Mutational analysis of a minibinder against bacterial holo-[acyl-carrier-protein] synthase

The surface that the binder covered on bacterial holo-[acyl-carrier-protein] synthase was formed by helices and adjoining loops, with hydrophobic side chains lying among charged ones. The binder, an 88-residue miniprotein, met it with two helices. All structures and outcomes described here were computed, and none was measured.

Target sequence: MIHGIGTDIVKISRIERSLQRTEGFAEKIFVSGEIEYCASKAYPAQHFAANFAMKEAFIKAFGISSAPGMRFHDFALRHYDDGRPFIELGGATKKLFDEKKLKTAHVSISHDTDYAVAFVVIEC

Starting binder sequence: NSSSSVSGLYAAIVEFLAETAQRDIDYFLRNIRSLSDAQLRDALGRLEFHRNSILDMAGDHRNEPDTQEILRAIADAQRRIREELARR

This is the structural model for those sequences.
């Protein structure tokens, strides 16, 4: 069964501008593991944009009509050794996810030169 | 000078979050009549997420004109969605 689906498209230059101009910007949105991963890449802004797109797509898929207390730091894009992405949940978001008896949040990421896109499907 | 750096951080994060919120506002208002009751209730929740995120990250800078502008736009969109739900 599908609980919900969400997608989001992020213009990479939007993230890049913020990252370049403002010390501390990444830490307000991303957890340290996400920052370390993205900063390790040849084009960090592309990966930061993908991580933000995932967060937005997850919120849309989750449907937050009854989800007060969700924060950007509650969910993180992680990667298996082979590079496949997955979503790690914590905090209030993990508790709400479990209370709704949801099974898995699946994610797919794509990006080109200008945009990153994330697609999230939440299973129940 | 370090205080202007901190002020710049809050302005930058609010600008970024405001752009994200405005995209959702535009979508919800453009489609307000065609969205289902459930979708409109989810839209209220998503707009509340934007409001809380902006307030949390603006901190002492919440009275800045740009911050207040987006907060008013969110509140207006929520009011319109509630009015539409009430008409159904």
């Amino acid at each position: 069964m599908i609980h919900g689906i969400g997608t989001d498209i992020v213009k990479i230059s939007r993230i890049e501008r913020s990252l370049q101009r403002t010390e501390g910007f990444a830490e307000k949105i991303f957890v340290s593991g996400e920052i370390e991963y993205c900063a390790s890449k040849a084009y960090p802004a592309q990966h930061f944009a993908a991580n933000f797109a995932m967060k937005e797509a997850f919120i849309k898929a989750f449907g937050i009509s009854s989800a007060p207390g969700m924060r950007f730091h509650d969910f993180a894009l992680r990667h298996y050794d082979d590079g496949r992405p997955f979503i790690e949940l914590g905090g209030a978001t993990k508790k709400l996810f479990d209370e709704k008896k949801l099974k898995t949040a699946h994610v797919s990421i794509s990006h080109d030169t200008d945009y990153a896109v994330a697609f999230v499907v939440i299973e129940c | 000078n370090s205080s202007s750096s901190v002020s710049g951080l809050y302005a930058a994060i609010v600008e970024f979050l405001a752009e994200t919120a405005q995209r959702d506002i535009d979508y919800f208002l453009r489609n307000i009549r065609s969205l289902s009751d459930a979708q409109l209730r989810d839209a209220l929740g998503r707009l509340e997420f934007h409001r809380n995120s902006i307030l949390d990250m603006a901190g002492d800078h919440r009275n800045e004109p740009d911050t207040q502008e987006i907060l008013r736009a969110i509140a207006d969109a929520q009011r319109r969605i509630r009015e539409e739900l009430a008409r159904r």

In the starting model, the binder's first helix lay against target Arg14, Phe25, Lys28 and Phe52, and its second against Lys60, Ile64, Met70 and Phe72. Each design was built on the current lead and compared with it.

The first design, D42N, outperformed the starting binder in silico. Asp42, in the second helix, had hydrogen bonded to target Ser65, whereas the neutral amide rested against Gly63 in the same loop. Binder Phe49 also gained contacts with target Arg71 and Phe75, and binder Ser53 with Phe72, suggesting a better seated helix. This design became the current lead.

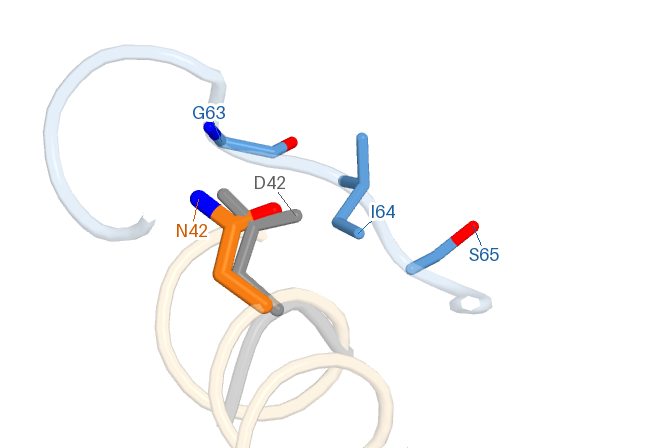
D42N beside target Gly63, Ile64 and Ser65, with the old side chain in gray, the new one in orange and target residues in blue. Dashes in these pictures mark polar contacts in a single prediction; the text counts only contacts that most of the models share.

E15K was predicted to be damaging. Neither side chain at this first-helix position touched the target consistently, although binder Phe49 lost target Phe75 and Ser53 lost Phe72. Reversing the charge near a target helix rich in arginine may have been unfavorable.

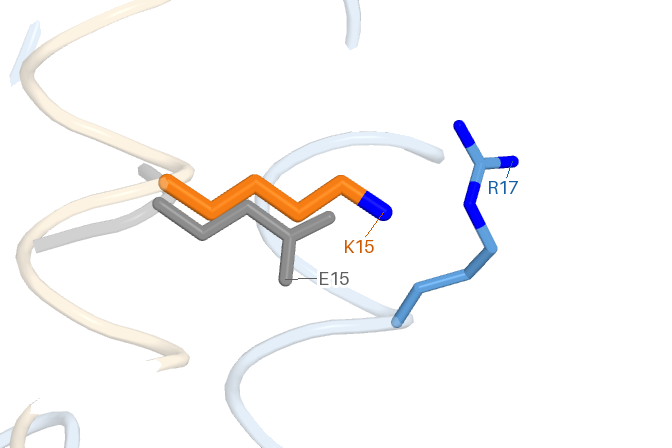
E15K, shown with target Arg17.

R41F also underperformed in silico. Arg41, in the second helix, had only grazed target Ile64 and Ser65, and the ring merely brushed Ser65. The packing that Phe49 and Ser53 had gained with D42N disappeared, for reasons the local contacts did not explain.

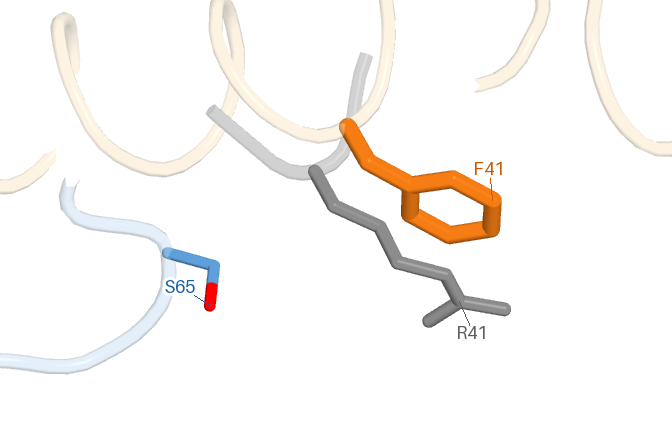
R41F, shown with target Ser65.

T20I/F49L/M57V was predicted to destabilize the complex severely. Isoleucine at binder position 20 kept target Phe52 but lacked the hydroxyl for a hydrogen bond to Arg14. Leu49 lost the ring's contacts with target Ala67 and Phe75, while the shorter Val57 lost Phe72 and scarcely reached Lys28. Each loss could have contributed.

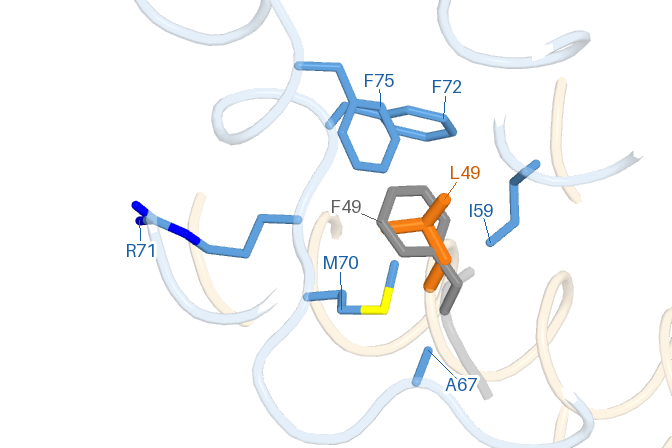
F49L among target Ile59, Ala67, Met70, Arg71, Phe72 and Phe75.

A12P was predicted to be tolerated, with no clear gain, and was not retained. Proline lay against target Thr22 as alanine had, although binder Leu9 lost Thr22, Gly24 and Lys28. Proline usually disrupts helices, but may have cost little this early in the first one.

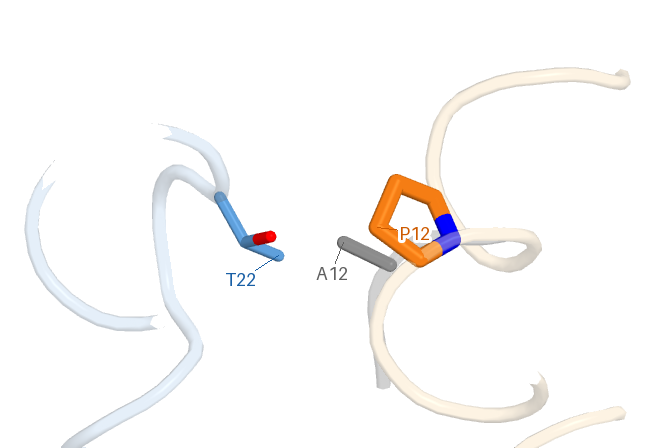
A12P, shown with target Thr22.

With S53W, the design underperformed by a wide margin in silico. Serine, one turn from Phe49, had touched only target Phe72. Tryptophan added Ile59, Arg71, Phe75 and a hydrogen bond to the Met70 backbone, but binder Phe49 lost Arg71, Phe72 and Phe75. The bulky indole apparently competed with its neighbor for the same patch.

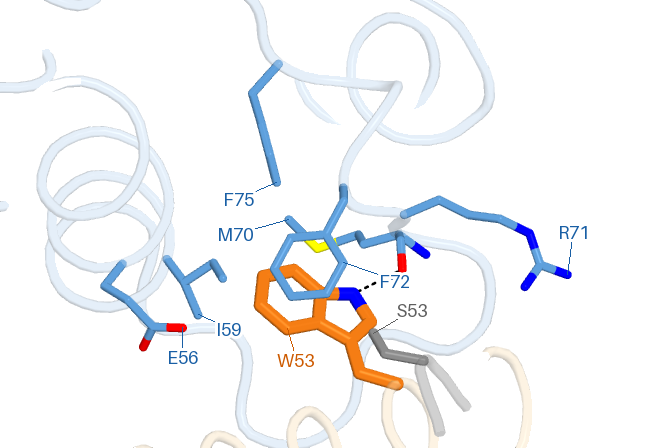
S53W among target Glu56, Ile59, Met70, Arg71, Phe72 and Phe75.

N42F was predicted to destabilize the complex. The ring lay against target Lys60 instead of Gly63, and binder Phe49 lost Arg71 and Phe75. A large nonpolar group seemed less suited than an amide to the exposed backbone of this loop.

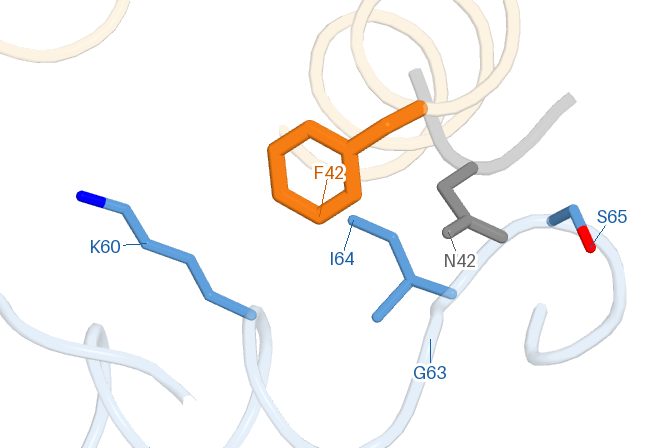
N42F beside target Lys60, Gly63, Ile64 and Ser65.

At the same position, N42E underperformed in silico. Glutamate kept target Gly63, added Ile64 and hydrogen bonded to the backbone of Ile64 and Ser65, while binder Phe49 lost Phe75. Since both acids fared worse than asparagine, the cost of partly burying a charge may have outweighed their hydrogen bonds.

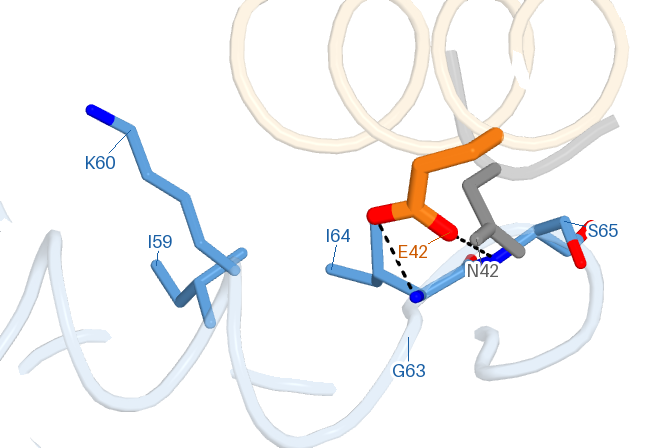
N42E beside target Ile59, Lys60, Gly63, Ile64 and Ser65.

D24N/L35M/E64D was predicted to be advantageous and became the current lead. Binder Asp24, in the first helix, had sat near the like charge of target Glu56, which the neutral asparagine only skimmed. Binder loop positions 35 and 64 had no lasting target contact before or after. Elsewhere, binder His50 gained a hydrogen bond to Glu56, Asn42 gained one to the Ile64 backbone, and Arg46 reached Ile59. Relief of repulsion was a plausible cause, although no mutation was tested alone.

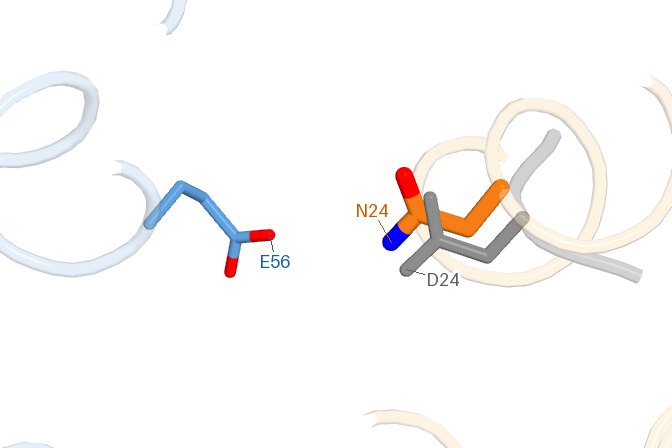
D24N, shown with target Glu56.

I13Q made no clear difference in silico and was set aside. Isoleucine, in the first helix, had packed against target Phe25 and Lys28, whereas glutamine only grazed Thr22, and binder Leu9 again lost contacts. New backbone hydrogen bonds, between binder Ala12 and target Thr22 and between binder Asp56 and target Lys28, may have compensated.

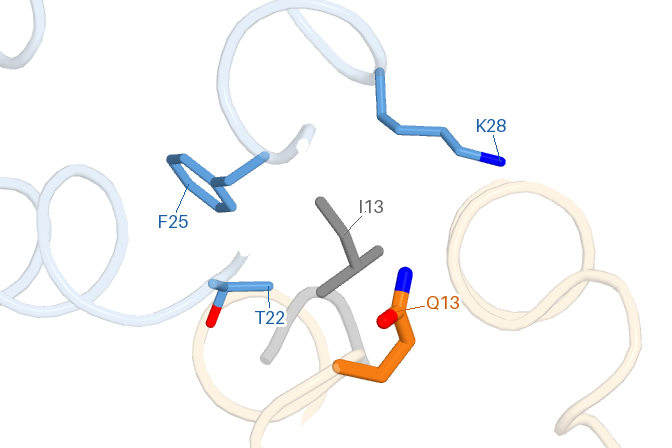
I13Q near target Thr22, Phe25 and Lys28.

L9H/N42I/E48Y was predicted to be damaging. Binder His9 exchanged leucine's packing on target Thr22, Gly24, Phe25 and Lys28 for contact and a hydrogen bond with Glu23. Ile42 kept Gly63 but lost the hydrogen bond to Ile64. In the second helix, Tyr48 added target Pro68 but gave up glutamate's hydrogen bond to the Ala67 backbone. Weaker polar anchoring to this loop may have mattered, though the effects could not be separated.

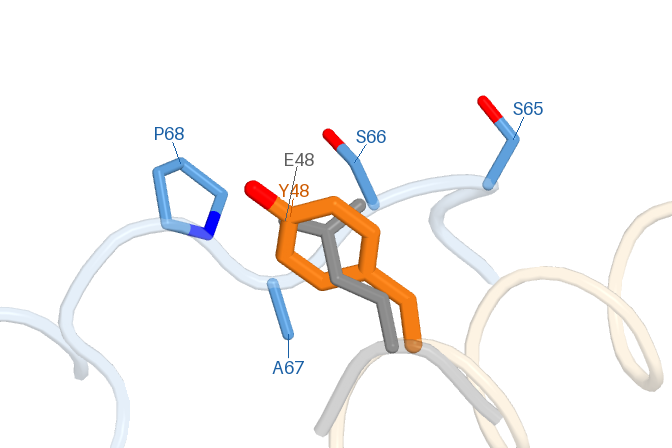
E48Y beside target Ser65, Ser66, Ala67 and Pro68.

L17I/E48R/F49Y fell far below the current lead in silico. Isoleucine at position 17, in the first helix, preserved contact with target Phe72. Arg48, however, lost Ala67 and barely reached Ser66, while Tyr49 lost Ala67 and Arg71. Burying a hydroxyl among nonpolar side chains could have been costly, as could the looser hold on the loop.

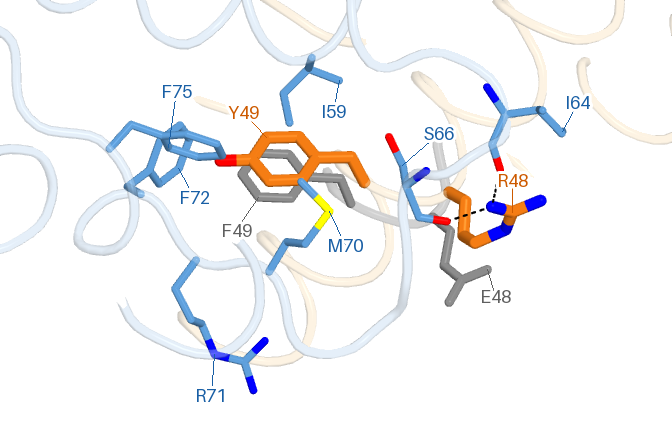
F49Y and E48R with target Ile59, Ile64, Ser66, Met70, Arg71, Phe72 and Phe75.

E19Q/F49W/H50K was predicted to destabilize the complex strongly. Binder Gln19 reduced a salt bridge with target Arg14 to a hydrogen bond, whereas Lys50 turned a hydrogen bond with Glu56 into a salt bridge. Trp49 reached target Lys55 and Glu56 but lost Ala67 and Arg71. The larger ring may have fitted poorly, though it could not be blamed alone.

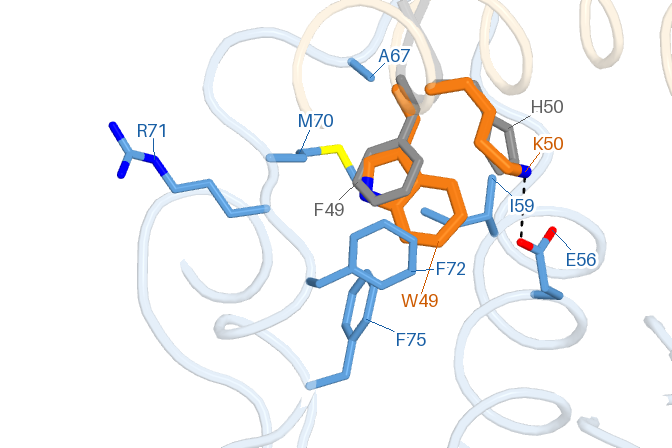
F49W and H50K with target Glu56, Ile59, Ala67, Met70, Arg71, Phe72 and Phe75.

S53A was predicted to be tolerated, without displacing the current lead. Alanine touched target Phe72 just as serine had. Set beside the tryptophan result, this suggested that small size mattered more here than the hydroxyl.

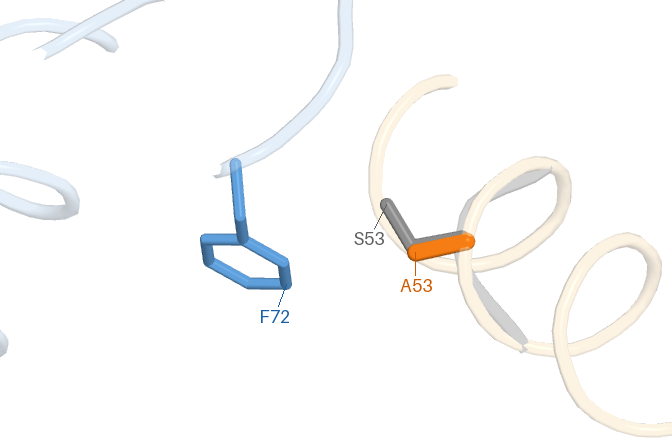
S53A, shown with target Phe72.

Q39E left predicted binding essentially unchanged and was not adopted. Neither side chain at this second-helix position made steady contact with the target, so the added charge presumably faced solvent.

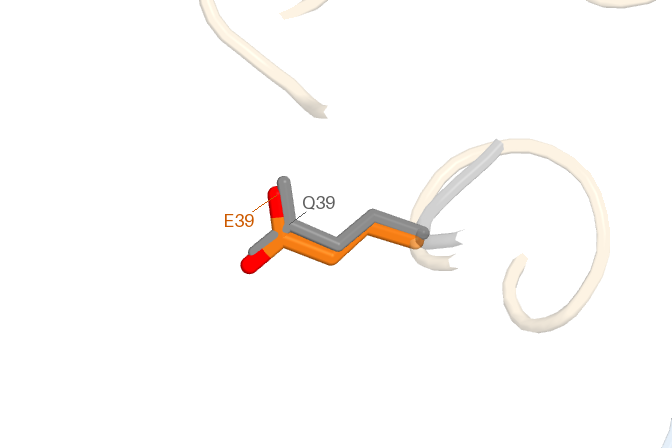
Q39E, with no target residue close enough to be drawn.

E48Q performed on a par with the current lead in silico and was not kept. Glutamine only brushed target Ala67, giving up glutamate's backbone hydrogen bond and its packing on Ser66, and binder Asn42 lost Gly63 and Ile64. These loop contacts thus appeared dispensable, making them a less likely explanation for the earlier combined losses.

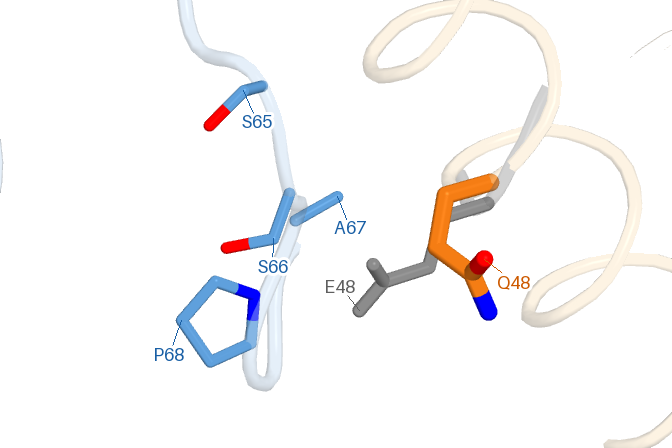
E48Q beside target Ser65, Ser66, Ala67 and Pro68.

The best design overall carried D24N/L35M/D42N/E64D. It far outperformed the starting binder in silico, and its interface was predicted with confidence.

Final binder sequence: NSSSSVSGLYAAIVEFLAETAQRNIDYFLRNIRSMSDAQLRNALGRLEFHRNSILDMAGDHRNDPDTQEILRAIADAQRRIREELARR

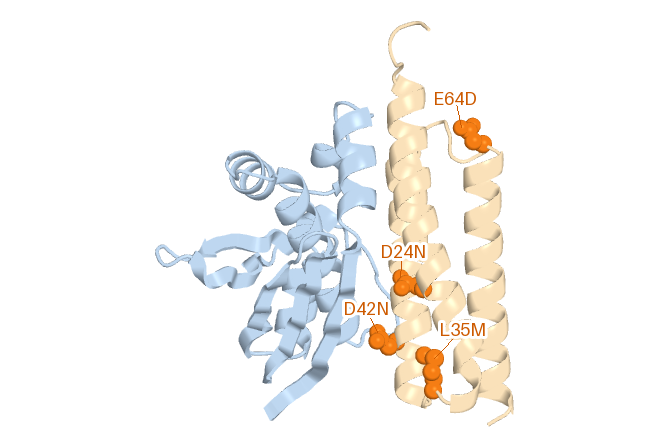
The final complex, with the target in pale blue, the binder in pale orange and side chains that differ from the start as orange spheres.

The predictions favored phenylalanine at binder position 49, against target Ile59, Ala67, Met70, Arg71, Phe72 and Phe75. Every design replacing it fared far worse, although each carried other mutations. Beside it, they favored a small serine or alanine at position 53. Small, neutral asparagine was preferred at position 42, by target Gly63 and Ile64, and the best design also had a neutral residue at position 24, near Glu56.

On the first helix, Phe16, which was never varied, covered target Ile15, Phe25, Ile29 and Phe52. Binder Glu15 paired with target Arg21, and Glu19 and Thr20 engaged Arg14, suggesting a preference for acidic or hydrogen-bonding partners along this basic edge. Positions 12, 13, 39 and 48 each accepted a substitution with little predicted effect. The predictions argued against bulk at position 53, an acid or aromatic ring at 42, phenylalanine at 41 and lysine at 15, and did not reward new contacts made at the expense of Phe49.